# Substitutions in a minibinder against a DUF1832 domain-containing protein

The target is a DUF1832 domain-containing protein from Bacillales.

Target sequence: MSNRRMNLSEEGKKILDLIVEILEVERPMAVKVALAKGISVSNGPVLETFSNSKNKWTIPDNIIKDKEYLLFKHLILNEVQKPLDEEHLHQHMLLFIEKGLHTLKHEYEGKTSLEDFRLSIL

Starting minibinder: ESLDELYDKLIKKVEKLQNGEISEELYEEILKIILEIIEKMENKEEALIFAYLFEYFAKKAGKSEEGKEKERKMRKRFRKLFGIEFFEEEEEEQ

This is the structural model for those sequences.
């Protein structure tokens, strides 16, 4: 069934909530930070798999709006290097978000303080 | 120039890249716009989005020695924009 829903994996959701706490931001912002991170560390489309059929969380449709949506759309198309319809664009977008979340978690692990982690992001 | 106008500029430049208009100059223009956006942002967590985009485009920009030097200078400005807010000047070095 074709749809534009982005269902975050169980692990992805746990990490999202961690990032919300660490950065003291609302969930919409944490999703966008993860998306930017995932794009920034990628070389081509994300090939990892993150989703499973259990305990998924649907990212609300209105988190990434208007100009931000257009920006991320072009960034994703530029990285993937092929045309995508809306369904496939959202599939890739989800994978970039997942990759960003996992990368941020990995970078967080091994820091001795929240401030050290914020510094490492820069 | 307003933050909204900078956003529009950034989107247009990235669209050019996506359409195959690739050049070292276009990457440099994108990096400059990103720094202007970060400079105008009041919320540093929101600016983090653009910090990651800066990293993304910096990796793709300048493979020539001139381009590498421009990247180094822009990265120094980038750290200064964030360092003042986070480090209270304690971490600045000469």
């Amino acid at each position: 069934m074709s749809n534009r829903r982005m269902n975050l994996s169980e692990e992805g959701k746990k990490i999202l909530d961690l990032i919300v706490e660490i950065l003291e931001v609302e969930r919409p912002m944490a999703v966008k930070v993860a998306l930017a991170k995932g794009i920034s560390v990628s070389n081509g489309p994300v090939l990892e798999t993150f989703s499973n059929s259990k305990n998924k969380w649907t990212i609300p449709d209105n988190i990434i709006k208007d100009k931000e949506y257009l920006l991320f759309k072009h960034l994703i198309l530029n990285e993937v290097q092929k045309p995508l319809d809306e369904e496939h664009l959202h599939q890739h977008m989800l994978l970039f978000i997942e990759k960003g979340l996992h990368t941020l978690k990995h970078e967080y692990e091994g820091k001795t303080s929240l401030e050290d982690f914020r510094l490492s992001i820069l | 120039e307003s933050l909204d106008e900078l956003y529009d500029k950034l989107i247009k430049k990235v669209e050019k890249l996506q359409n195959g208009e690739i050049s070292e100059e276009l990457y440099e223009e994108i990096l400059k716009i990103i720094l202007e956006i970060i400079e105008k942002m009041e919320n540093k967590e929101e600016a983090l989005i653009f910090a990651y985009l800066f990293e993304y485009f910096a990796k793709k920009a300048g493979k020539s020695e001139e381009g590498k030097e421009k990247e180094r200078k822009m990265r120094k400005r980038f750290r200064k924009l964030f360092g003042i807010e986070f480090f209270e000047e304690e971490e600045e070095e000469q």

Nothing here rests on binding measurements; every structure and every effect is a prediction.

## Y52E

The first variant makes the substitution Y52E in the binder's helix 3, and predicted affinity holds steady. The tyrosine lies against the target's V33, A36, K37 and I121. Glutamate gives up V33 and I121 but forms a salt bridge with K37, so charge pairing may make up for lost hydrophobic contact. The starting sequence remains the working design.

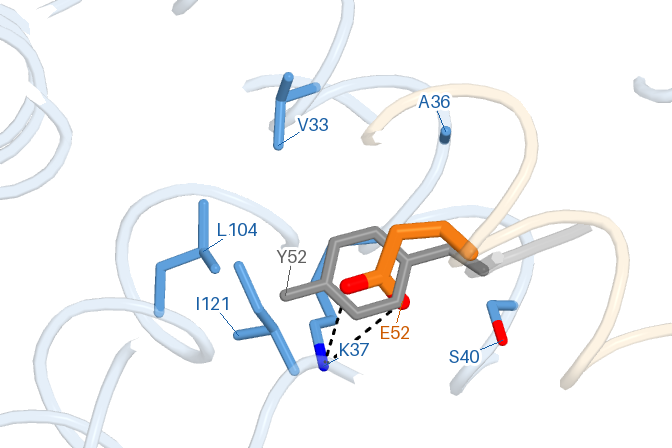
Y52E near the target's V33, A36, K37 and I121, with the old side chain gray, the new one orange and target residues blue. The close-ups each come from a single predicted structure, whose polar contacts are dashed; the discussion ignores those that don't recur across predictions.

## E46D

Shortening another helix 3 side chain with E46D makes no real difference in silico. Aspartate keeps both the negative charge and the contact with the target's M29, so the extra reach of glutamate seems unnecessary.

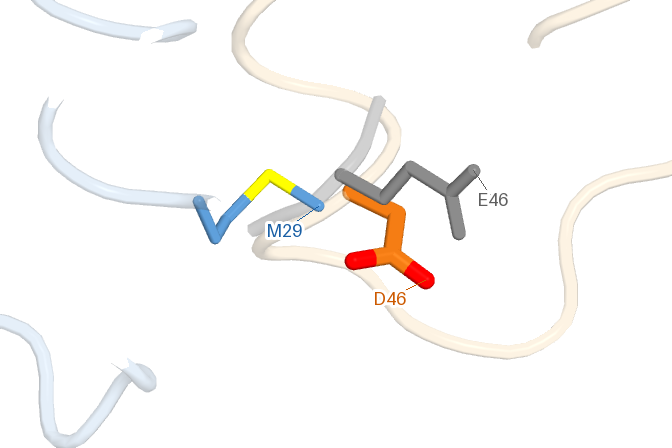
E46D beside the target's M29.

## V14M and Y52F

This variant combines V14M in helix 1 with Y52F, and performs on a par with the working design in silico. Methionine meets the target's H74 and L75, just as valine does. Phenylalanine keeps all of the tyrosine's partners, suggesting that the ring does the work here without needing a hydroxyl.

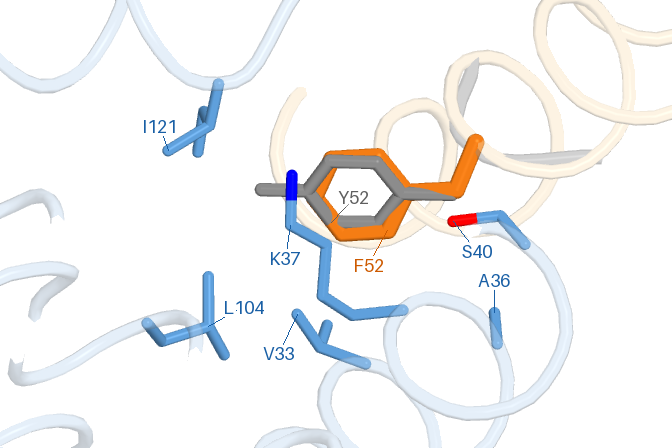
Y52F with the target's V33, A36, K37 and I121.

## I49Q and Y56S

With I49Q and Y56S together in helix 3, predicted affinity stays level. Glutamine still reaches the target's K32 and V33 but loses A36. Serine touches only S40, giving up the tyrosine's contacts with I39 and L75 and its hydrogen bonds to N78 and E79. Small gains elsewhere, such as binder F50 meeting target L71, do not clearly explain why these losses are tolerated.

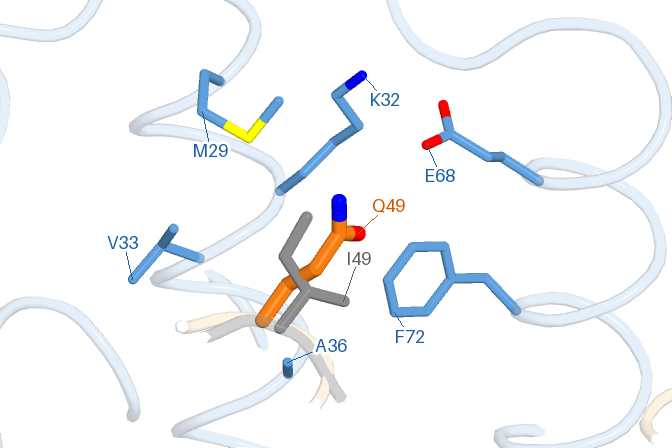
I49Q among the target's M29, K32, V33 and A36.

## D8E and L48V

Pairing D8E in helix 1 with L48V in helix 3 leaves predicted affinity about the same. The longer acid preserves the salt bridge to the target's K67. Valine, shorter than leucine, stays on the target's I121 while letting go of V33.

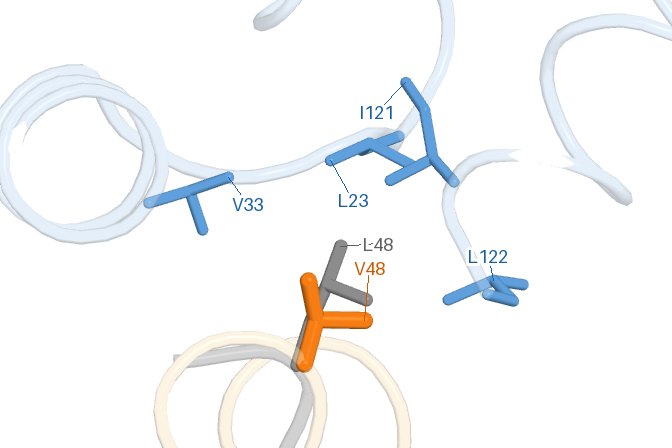
L48V near the target's V33, I121 and L122.

## L48A and Y52F

The combination of L48A and Y52F also matches the working design in silico. Alanine only grazes I121 and L122 at the target's C-terminus, and both substituted positions lose contact with its V33. A large side chain at binder position 48 appears dispensable.

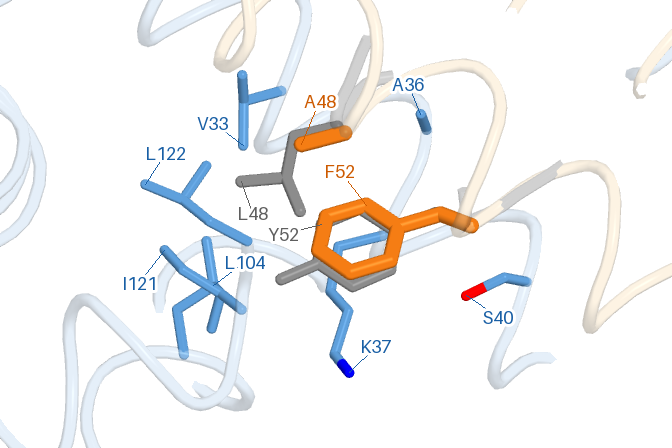
L48A and Y52F with the target's V33, A36, K37, I121 and L122.

## L48V

On its own, L48V has no appreciable effect on predicted affinity. This time valine reaches both of leucine's target partners, V33 and I121. The V33 contact thus comes and goes between the valine variants with no evident consequence.

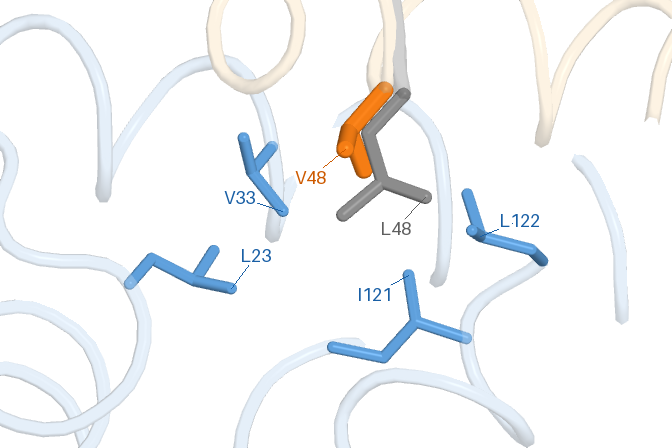
L48V alongside the target's V33 and I121.

## V14Q

Predicted affinity is essentially unchanged by V14Q in helix 1. Valine rests on the target's H74 and L75; glutamine leaves L75, settles against L71 and H74, and hydrogen-bonds to the backbone of L71. The new bond may offset the cost of putting a polar group among leucines.

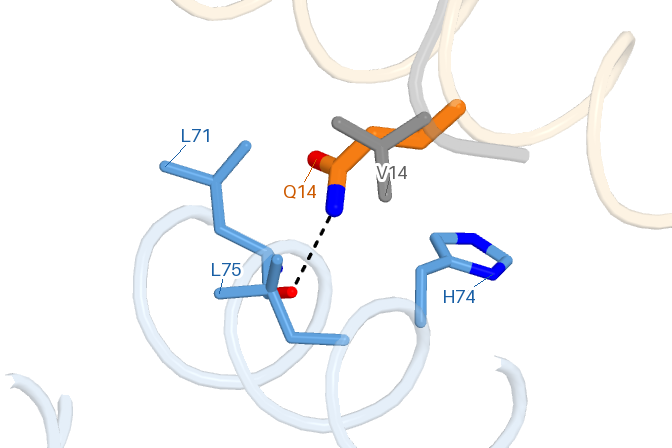
V14Q next to the target's L71, H74 and L75.

## E45V and L48F

Introducing E45V and L48F in helix 3 produces a tie in silico. Valine keeps the glutamate's contact with the target's V25 and adds L23. Phenylalanine holds on to I121 and trades V33 for L122. Extra hydrophobic surface brings no apparent benefit in this combination.

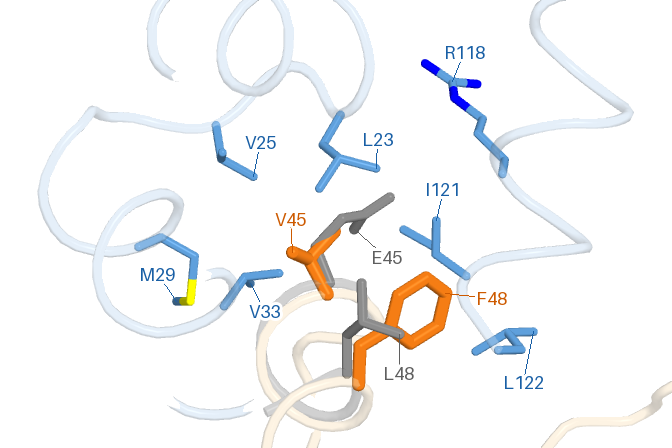
E45V and L48F with the target's L23, V25, V33, I121 and L122.

## I11A and Y56F

A variant carrying I11A in helix 1 and Y56F shows no real shift in predicted affinity. Alanine still touches the target's L70 and L71 but no longer K67. Phenylalanine stays near S40 and E79, loses I39 and L75, and has no hydroxyl for hydrogen bonding. As with serine, the tyrosine's bonds seem expendable. None of the substitutions so far is carried forward.

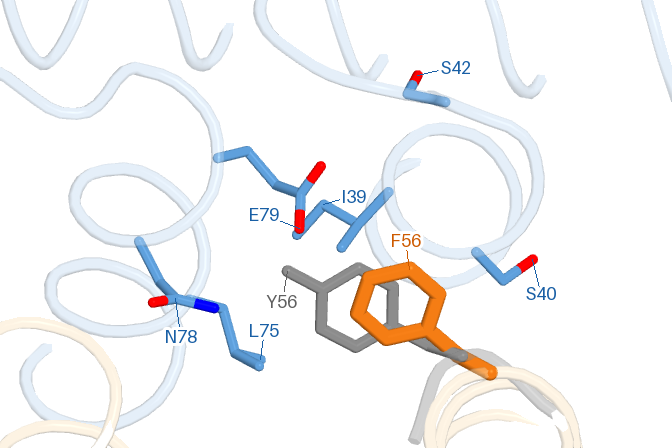
Y56F near the target's I39, S40, L75, N78 and E79.

## E55R

With E55R in helix 3, predicted affinity rises. The glutamate has no stable contact with the target, whereas arginine lies along the target's L122 and hydrogen-bonds to its backbone. A long, positively charged hydrogen-bond donor plausibly suits this end of the target chain, enough to outweigh sitting near the like-charged K37. E55R joins the working design.

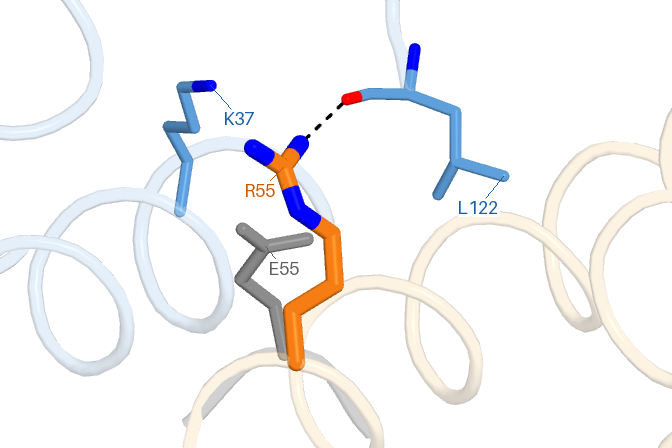
E55R with the target's K37 and L122.

## Q18A and Y56M

Adding Q18A in helix 1 and Y56M gives a variant that outperforms the working design in silico. Alanine drops the glutamine's hydrogen bond to the target's H74 and nestles against H74, L77 and N78. Methionine keeps I39 and S40 but gives up L75 and the hydrogen bond to E79.

Smaller side chains may let the helices seat more comfortably, although neither substitution can be credited separately. Both are carried forward.

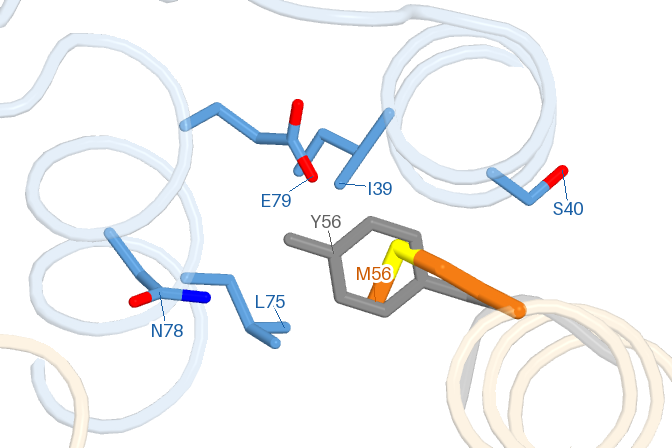
Y56M with the target's I39, S40, L75 and E79.

## R79H

In helix 4, R79H leaves predicted affinity where it was. Neither arginine nor histidine makes a lasting contact with the target, which fits a position outside the interface. The working design keeps its arginine.

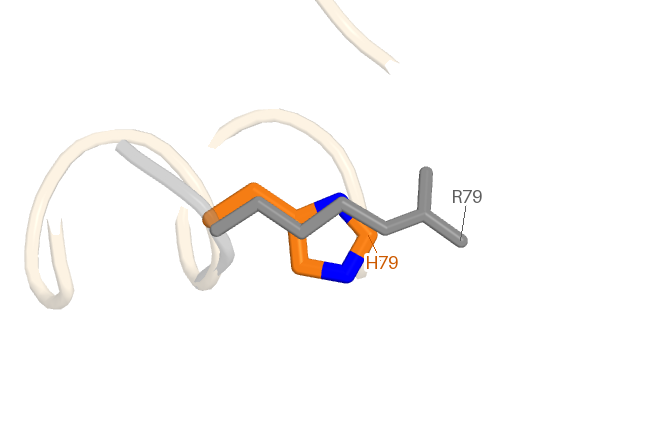
R79H, with no target residue close enough to be drawn.

## I49Q

When I49Q is made alone in the current working design, predicted affinity falls. Isoleucine sits against the target's K32, V33 and A36, a largely nonpolar patch that glutamine only brushes. Binder A51 also loses target L122, and binder Y52 loses its hydrogen bond to the backbone of I121.

The same substitution was tolerated alongside Y56S in the starting design, where glutamine stayed against K32 and V33. Its cost therefore seems to depend on the surrounding binder residues. Isoleucine is retained.

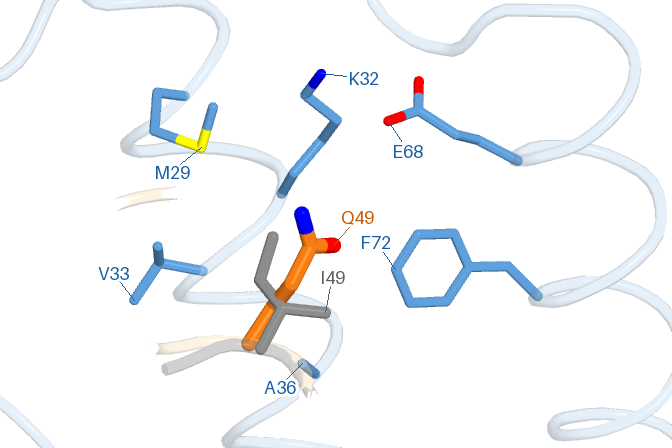
I49Q facing the target's K32, V33 and A36.

## I11E and E46M

Together, I11E and E46M perform much like the working design in silico. Glutamate keeps the target's L70 and L71, loses K67 and gains a hydrogen bond to H74. Methionine firms up a marginal contact with the target's M29. Meanwhile binder D4 loses its salt bridge to K67, and binder Y7 leaves E68 and L71, so gains and losses may cancel. Neither substitution is kept.

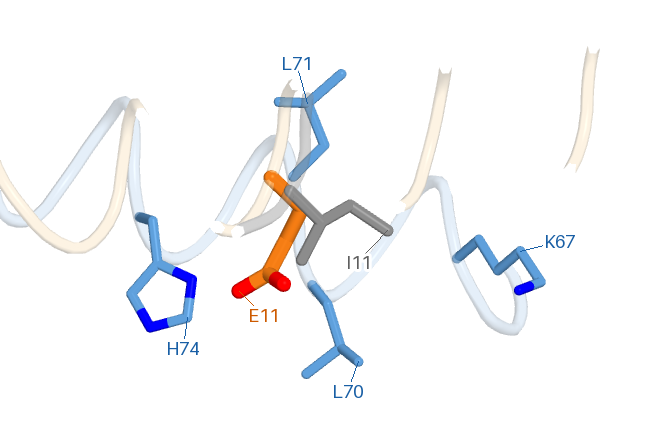
I11E with the target's K67, L70, L71 and H74.

## E45D and M56H

Predicted affinity rises with E45D and M56H, both in helix 3. Aspartate touches the target's V25 and M29, as glutamate does. Histidine keeps methionine's contacts with I39 and S40 and adds hydrogen bonds to the I39 backbone and to E79. Binder K59 also regains a hydrogen bond to the target's S40 backbone.

A compact ring able to bridge two target helices is a plausible explanation, but no variant separates it from E45D. Both enter the working design.

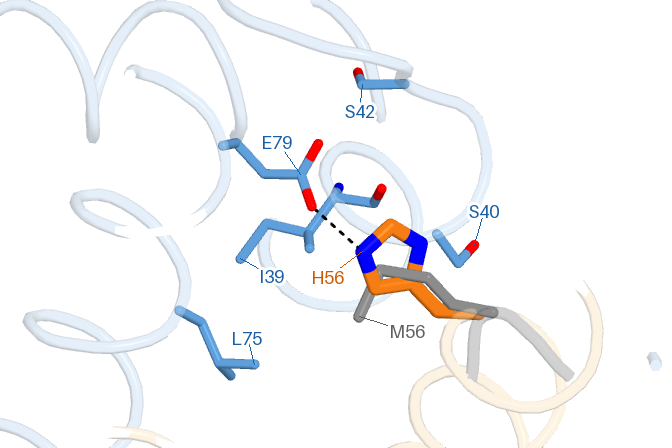
M56H among the target's I39, S40 and E79.

## L10W and A18N

The variant with L10W and A18N in helix 1 underperforms the working design in silico. Tryptophan meets the target's L71, like leucine before it, with no new partner for its bulk. Asparagine hydrogen-bonds to N78 and to the backbones of H74 and N78, but loses alanine's snug contact with H74 and L77. Binder Y7 also loses target E68, and binder V14 loses L71.

Either larger side chain could be disturbing how helix 1 sits, and the added hydrogen bonds do not rescue the pair. Both are set aside.

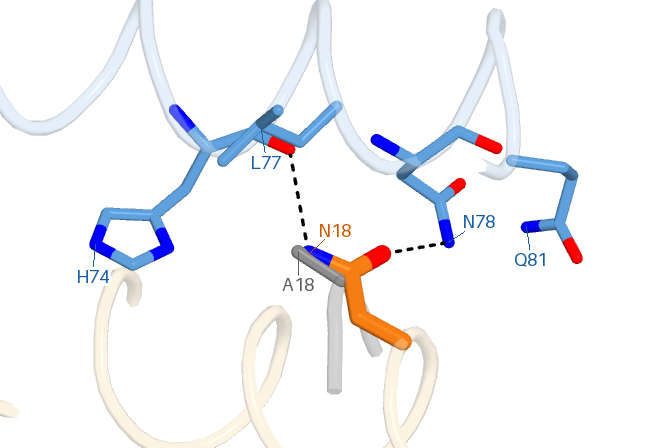
A18N beside the target's H74, L77 and N78.

## The final design

The best design carries Q18A, E45D, E55R and Y56H, the last reached by way of methionine. Its predicted affinity is far higher than that of the starting design, and its interface is modelled with confidence.

Final sequence: ESLDELYDKLIKKVEKLANGEISEELYEEILKIILEIIEKMENKDEALIFAYLFRHFAKKAGKSEEGKEKERKMRKRFRKLFGIEFFEEEEEEQ

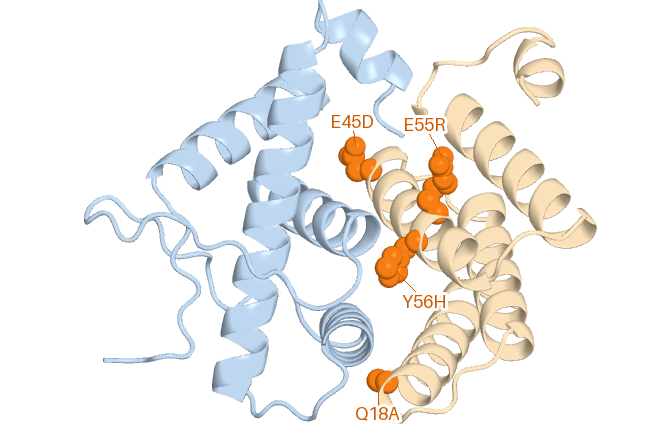
The whole final complex, with the target pale blue, the binder pale orange and side chains that differ from the start as orange spheres.

## What this target wants from a binder

The predictions favor a largely nonpolar core with polar contacts around it. In binder helix 1, Y7, L10, I11 and V14 cover the target's L71 and its neighbors, while the acids at 4 and 8 pair with its K67. In helix 3, binder L53 and F57 meet target L75, and I49 and Y52 cover the stretch from K32 to K37. A hydrophobic side chain is the safer choice at 49, where glutamine can lower predicted affinity.

The clearest preference is for arginine at binder position 55, reaching the target's L122. Binder A51, Y52, M74, F78 and F82 also gather around the target's last two residues. At 56 the predictions favor histidine, bonded to target I39 and E79, with binder K59 and K60 engaging S40 and E79 nearby. At 18 they favor a small alanine. The evidence for both 18 and 56 comes only from paired substitutions.

Binder positions 11, 14, 45, 46, 48 and 52 accept varied side chains in the designs where they were changed, and adding bulk at 14 or 48 brings no predicted gain. Tryptophan at 10 combined with asparagine at 18 is best avoided, as is assuming that more hydrogen bonds will mean higher predicted affinity.